User: How can a nanobody grip a helical surface where greasy side chains lie among charged ones? The target is a TetR family transcriptional regulator from Lysinibacillus.

Target sequence: MEASMKKKEEERKKQIMKAAFDAVSKLGYDNVTLQDIANHANVSKGVVHYYFTSKQNILLELLESTTNKIYSFEIKEIAKYETAIEKLHAYLNAVFVSPQDNKKFYRVYLDFLAQANGNEAYKKINLKFYENCWGIGQEIIKLGQHEGVFCQDMDSLASAKMMRAMIDGSLIQWLTDDLKEQHQYYKETCLNSILKLLKT

Starting nanobody: QVQLVETGGGLVQPGGSLRLSCTASGFTSTIRAMTWYRQAPGKQRELVAVILINNDDTNYTDSVRGRFTISRDNTKNMVYLQMNSLKPEDTAVYYCNVFLSASWGQGTQVTVSS

Computed backbone of the complex, before any changes:
Amino acid sequence: MEASMKKKEEERKKQIMKAAFDAVSKLGYDNVTLQDIANHANVSKGVVHYYFTSKQNILLELLESTTNKIYSFEIKEIAKYETAIEKLHAYLNAVFVSPQDNKKFYRVYLDFLAQANGNEAYKKINLKFYENCWGIGQEIIKLGQHEGVFCQDMDSLASAKMMRAMIDGSLIQWLTDDLKEQHQYYKETCLNSILKLLKT
Amino acid sequence: QVQLVETGGGLVQPGGSLRLSCTASGFTSTIRAMTWYRQAPGKQRELVAVILINNDDTNYTDSVRGRFTISRDNTKNMVYLQMNSLKPEDTAVYYCNVFLSASWGQGTQVTVSS
């Protein structure tokens, strides 16, 4: 009974966060209300307040949960391969996962970045997300340097930061490009540019 | 350099259990994840399980999900693989690693047969 009740509470919390993700993706953070989230989740506003203290708290928990899932997925995909080049391909494939998922995520993530400038809690979560991305990139670069396939003179952390910047820039430009069949083009172009950067 | 020592392998009948242990040392940067891999004869090394250090989130390859459990002791830099309901296809040399290390240990042999 206690395990069943705890499972129901976790399912309810996930339901509300999924509804919040969908609502923010559709309406934008500034336009969405707690009532909108409750309506999307098919629960009362009182139920939303039982699990979350505010709209800000929902977005913080949503982004923390989502970025942790992204991080876990990326690590799993990269771990399947042995060489730095293969791991880099796996990383880019994991980041450019699909037009649908990338569209939803980046719509919400851009709103989150706008909030991070004026909010320390958002800033901390975003910094952790960046540090995770930079860390994965740096470790792939270091592995390729050890293998002799990437440039030895290169600062691996600085290059990992530029790698993340290229990925974000590519996906942000793709998001505002109305041609979703172009997602593969952005992935391939980004990967090729990253490879040129690392091999220089 | 990173050093990895795997232990706990052995011969076991189908349906049996084993618990593998791994000690990791010699790393100079933050460990992001610890992993178990396996390599069956004539096959490439494949991922079995991963545990993320920051929150203990886990993930498993499909063939072991529900039967294997990865865990760790953060105070000792040890990782474990509890393997239950073992099948002949689980026969392999098992390796642990820290995420993106270029170094490998000797591994530990697991053999599942009648």

Model: It has to cover nonpolar groups without stranding charges away from water. Here the target presents Tyr71, Ile75, Ile78 and Ala79 alongside Lys76, Glu82, Lys87 and Glu139. Numbering is sequential along each chain, with no antibody scheme. All structures and binding effects, however plausible, are computed rather than measured. Each variant is compared with the parent sequence, meaning the best design so far.

User: How does predicted affinity change with R32T in CDR1?

Model: It falls. The binder's Arg32 hydrogen-bonds to the target's Tyr71 and lies against that ring and Gly135. Threonine only grazes Tyr71 and Ile75, and is probably too short to cover the patch.

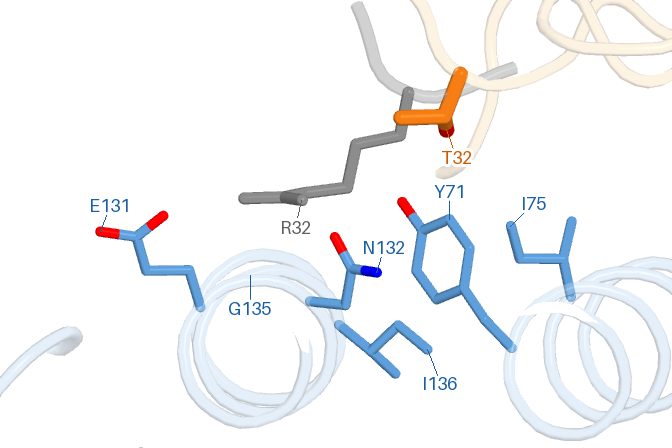
R32T near the target's Tyr71, Ile75 and Gly135, with the old side chain gray, the new one orange and target residues blue. In every panel, a dashed line is a polar contact in that particular model; some don't hold up in repeat predictions, and the text doesn't count them.

User: Should R32E go into affinity maturation?

Model: No; it is predicted to undermine binding. Glutamate loses the hydrogen bond and the Gly135 contact, and merely brushes the target's Tyr71. Nearby target residues Glu131 and Glu139 may also disfavor an acid. Arg32 stays.

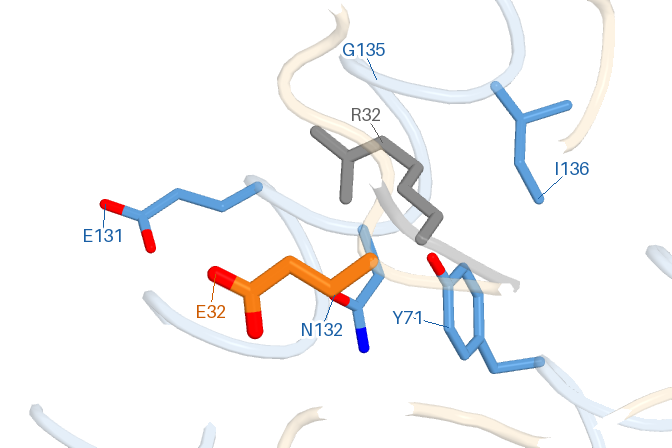
R32E beside the target's Tyr71, Glu131 and Gly135.

User: What would you anticipate from L100F in CDR3?

Model: A predicted improvement, making this the parent sequence. Phenylalanine keeps leucine's contacts with the target's Lys87, Glu139 and Ile140 and adds Ile78. The binder's Arg32 also gains a hydrogen bond to Asn132 and its Asp57 a salt bridge to Lys76, though its Tyr37 no longer rests on Ala79. The benefit may come from this wider settling as much as from the ring.

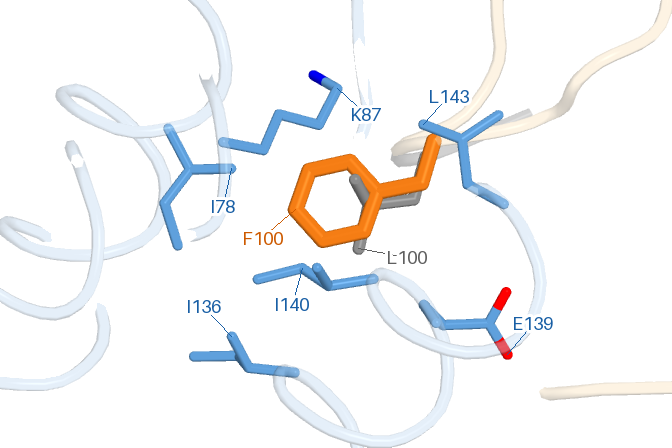
L100F among the target's Ile78, Lys87, Glu139 and Ile140.

User: Does R32D/L52Q/A102L sacrifice binding strength?

Model: Yes, a great deal in the prediction. Asp32 gives up arginine's hydrogen bonds and hardly reaches the target's Tyr71. In CDR2, Gln52 hydrogen-bonds to Ser72 but leaves Ile75 and Lys76, while Leu102 in CDR3 still meets His146. The binder shifts and loses its Asp57 salt bridge. Position 32 is a likely contributor, but the effects cannot be separated.

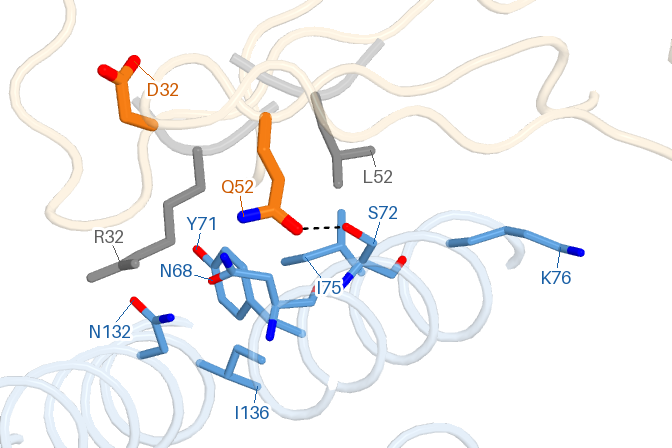
L52Q and R32D with the target's Tyr71, Ser72, Ile75 and Lys76.

User: How does the V50E variant bind compared with the parent sequence?

Model: Much more weakly, by prediction. The binder's Val50 in CDR2 sits at the edge of the target's Lys76, yet glutamate forms no salt bridge there and only skims Ile75, Lys76 and Ala79. The binder's Leu52 loses Ile75, and its Asp57 salt bridge breaks. An unpaired charge beside nonpolar surface is probably costly.

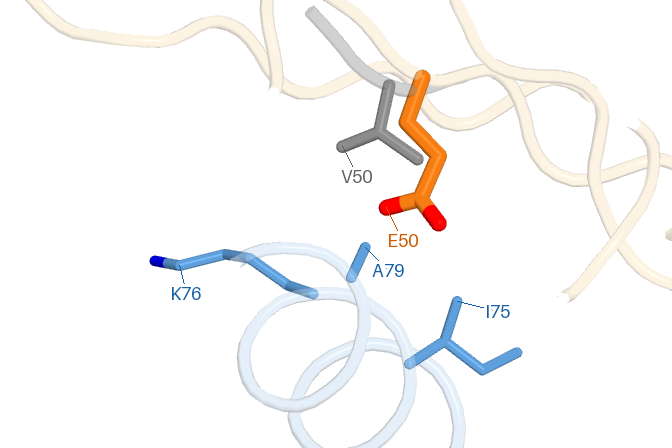
V50E facing the target's Ile75, Lys76 and Ala79.

User: What's the verdict on L52V?

Model: Favorable: stronger predicted binding, so it joins the parent sequence. Valine keeps the target's Ser72 and Ile75 and relinquishes Lys76, while the binder's Val50 now settles against Lys76 and Ala79. A smaller nonpolar side chain may let this stretch sit closer.

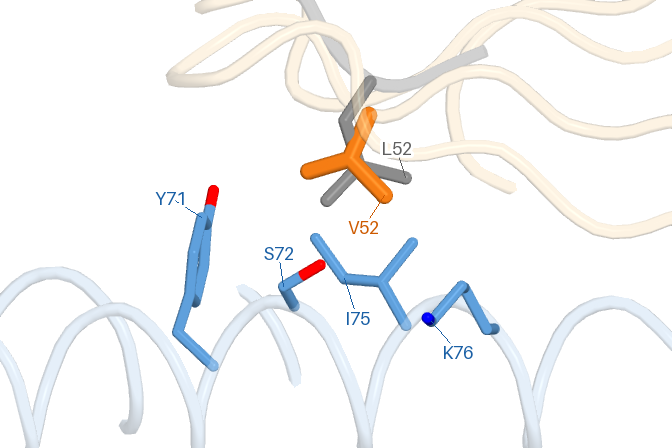
L52V beside the target's Ser72, Ile75 and Lys76.

User: What happens to predicted affinity with N59Q/F99Y/F100Q?

Model: It holds steady, so the parent sequence stands. Gln59 in CDR2 keeps the target's Lys76. Tyr99 in CDR3 extends from Ile75 to Ile78 and Ala79 and hydrogen-bonds to Lys87 and Glu139. Gln100 retains phenylalanine's contacts and adds hydrogen bonds to Glu139 and the backbone of Ile136 and Ile140. These bonds may only repay the cost of removing water from polar groups.

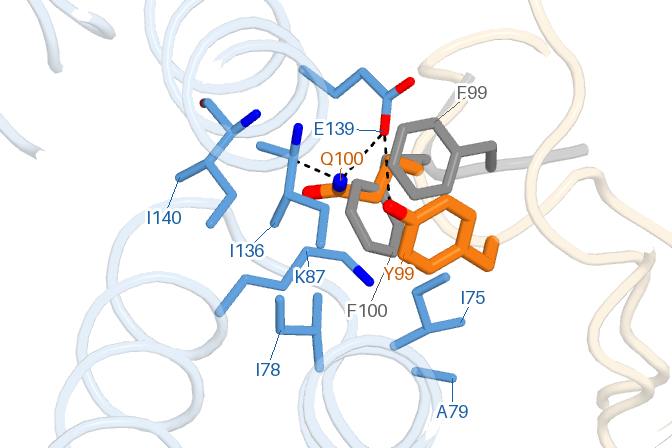
F100Q and F99Y among the target's Ile78, Lys87, Ile136 and Glu139.

User: Is R32K/N59G/F99S worth taking into maturation?

Model: It is optional; predicted binding seems unaffected, and it is not carried forward. Lys32 keeps the target's Gly135 but loses Tyr71, Gly59 scarcely meets Lys76, and Ser99 leaves Ile75. The binder's Phe100 moves from Glu139 and Ile140 onto Ile75 and Ala79, perhaps compensating for the missing ring at 99.

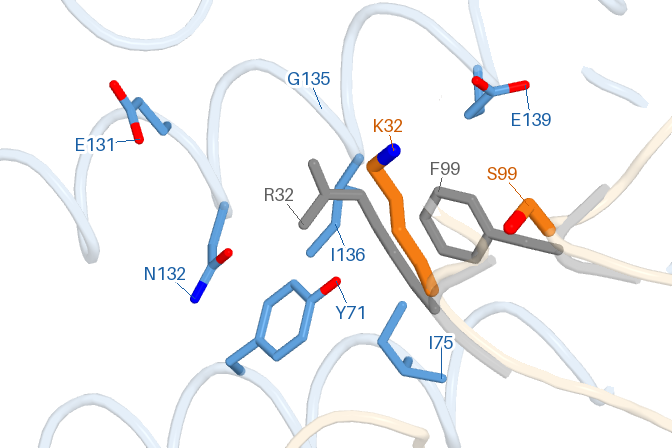
R32K and F99S near the target's Tyr71, Ile75, Gly135 and Glu139.

User: What would you expect from A102P?

Model: Essentially no predicted change. Proline rests against the target's His146 as alanine does, suggesting that either small side chain serves. Ala102 stays.

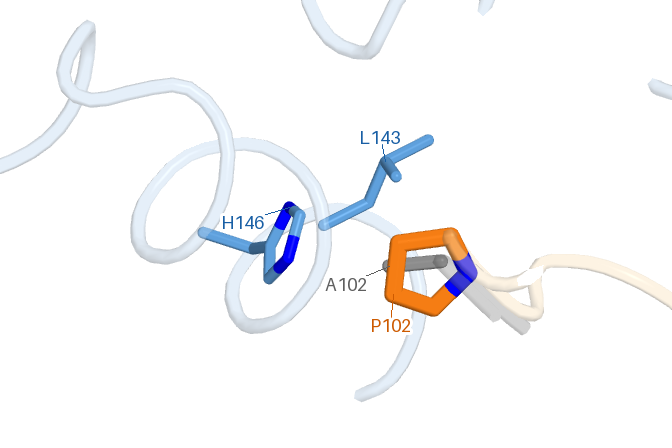
A102P next to the target's Leu143 and His146.

User: Does R32E/T35I/N59D cost binding strength?

Model: Yes, predicted strength drops. Glu32 touches the target's Tyr71 and Ile75 but lacks arginine's hydrogen bond and Gly135 contact. Ile35 in CDR1 firms up a faint contact with Ala79, and Asp59 stays against Lys76 without a salt bridge. Since R32E also scores poorly alone, it is the likeliest cause.

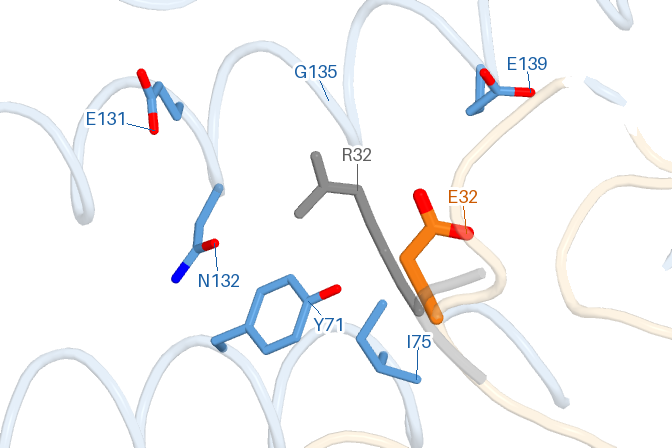
R32E with the target's Tyr71, Ile75 and Gly135.

User: How does the S29A variant compare with the parent sequence?

Model: It is predicted to bind about equally and is not kept. Ser29 in CDR1 only grazes the target's Glu139, and alanine makes no lasting contact, so there seems little to lose.

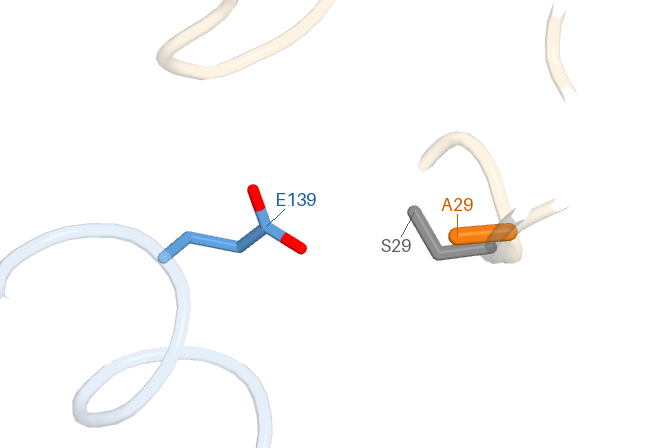
S29A near the target's Glu139.

User: And the verdict on F100Q alone?

Model: Indifferent: no real predicted change, and Phe100 stays. Glutamine loses the target's Ile78, keeps Lys87, Glu139 and Ile140, and hydrogen-bonds to the backbone of Ile136. A polar bond can apparently stand in for some of the ring's contact.

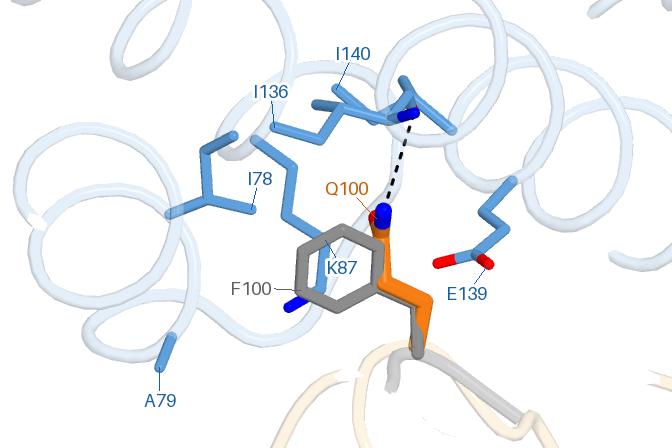
F100Q among the target's Ile78, Lys87, Ile136 and Ile140.

User: How does predicted affinity respond to D57E/N59W/A102S?

Model: It falls. Glu57 in CDR2 preserves the hydrogen bond to the target's Ser72 and the salt bridge to Lys76, but no longer lies snugly along that lysine. Trp59 reaches Lys80 as well as Lys76, and Ser102 keeps His146. The binder's Val50 loses Ala79 and its Trp104 loses Glu82. Added bulk may loosen the fit, though no substitution is isolated.

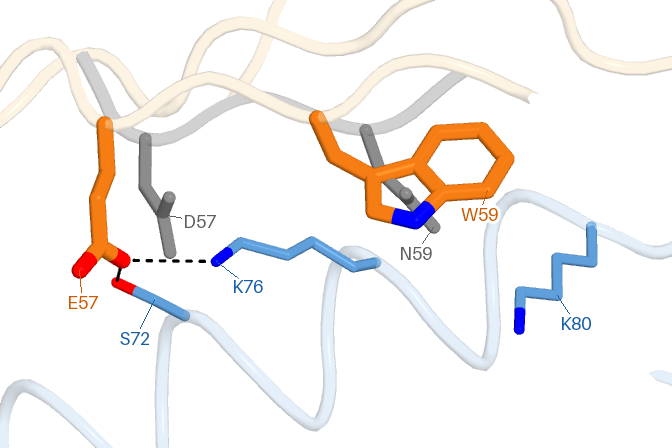
D57E and N59W beside the target's Ser72, Lys76 and Lys80.

User: Should A33V in CDR1 go into maturation?

Model: No; it is predicted to undermine binding severely. Valine presses on the target's Ile75, which alanine only brushes in the parent sequence. But the binder's Arg32 loses its hydrogen bond to Tyr71, its Asn54 leaves that ring, and its Val50 leaves Ala79. The extra methyl groups probably wedge their neighbors away.

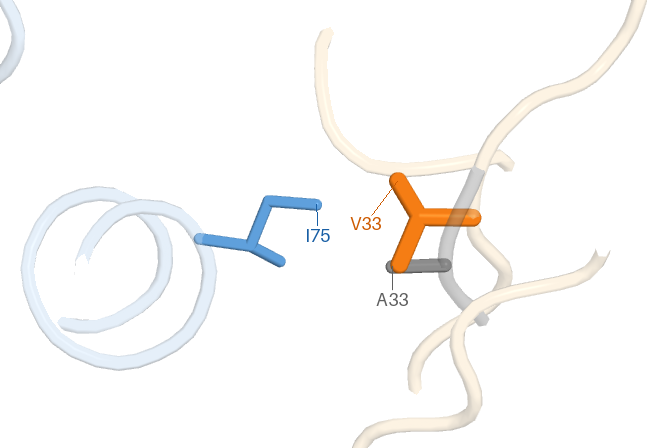
A33V against the target's Ile75.

User: What would you anticipate from R32H/N54L/F99S?

Model: A predicted improvement, and all three enter the parent sequence. His32 retains arginine's hydrogen bond to the target's Tyr71 and its contacts with Tyr71 and Gly135. Leu54 in CDR2 keeps Tyr71 and adds Asn68. Ser99 vacates Ile75, and the binder's Phe100 again moves onto Ile75 and Ala79, leaving Glu139 and Ile140. Better coverage around Tyr71 may explain the gain, but the credit belongs to the combination.

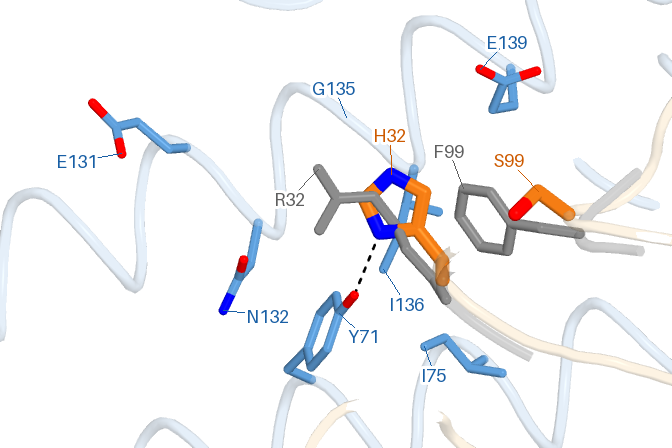
R32H and F99S near the target's Tyr71, Ile75, Gly135 and Glu139.

User: Does H32I/V50S/F100Q give up binding strength?

Model: Yes, predicted binding is far weaker, and no reliable arrangement of the complex emerges, so the new contacts are unknown. The substitutions remove the histidine bonded to the target's Tyr71, the valine on Lys76 and Ala79, and the ring over Ile75. F100Q is tolerated while the binder has Phe99, but may cost more beside Ser99.

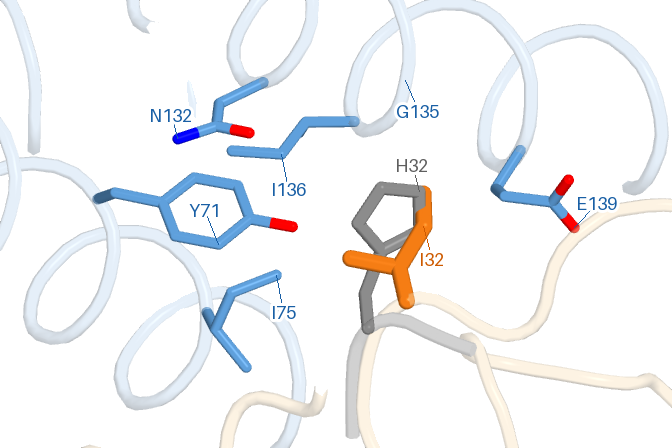
H32I with the target's Tyr71, Ile75 and Gly135.

User: Which design comes out best, and what does this target want?

Model: The best carries R32H/L52V/N54L/F99S/L100F. It has a confidently modelled interface and is predicted to bind far better than the start.

Final sequence: QVQLVETGGGLVQPGGSLRLSCTASGFTSTIHAMTWYRQAPGKQRELVAVIVILNDDTNYTDSVRGRFTISRDNTKNMVYLQMNSLKPEDTAVYYCNVSFSASWGQGTQVTVSS

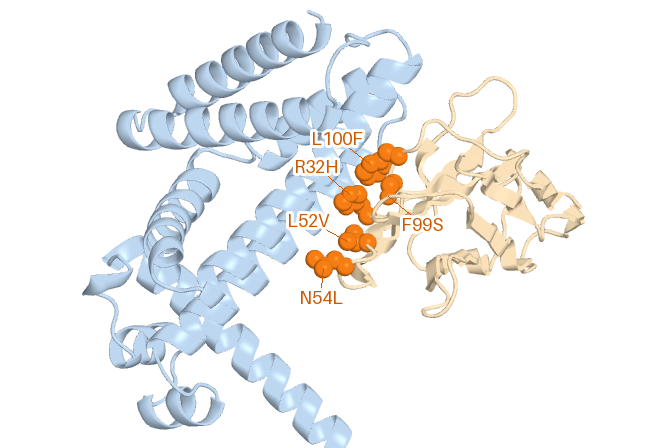
The final complex, with the target pale blue, the binder pale orange and side chains that differ from the start as orange spheres.

The predictions favor covering the target's helix from Asn68 to Ala79. At binder position 32 they favor histidine or arginine, which reach Gly135 and hydrogen-bond to Tyr71; lysine is tolerated in one combination. Leu54 adds cover at Tyr71, though its own share is untested. Positions 50 and 52 suit compact nonpolar valines, and position 33 suits alanine.

In CDR3, the best design places Phe100 over the target's Ile75, Ile78, Ala79 and Lys87, with a small serine at 99. Polar contacts complete the interface: the binder's Asp57 pairs with Lys76, and in its framework Arg45 pairs with Glu82 while Tyr37 hydrogen-bonds to the backbone of Ala79. Binder positions 29 and 102 appear tolerant of small changes.

The predictions disfavor threonine or an acid at 32, an acid at 50 and added bulk at 33. Extra contacts seem to help only when the surrounding ones survive.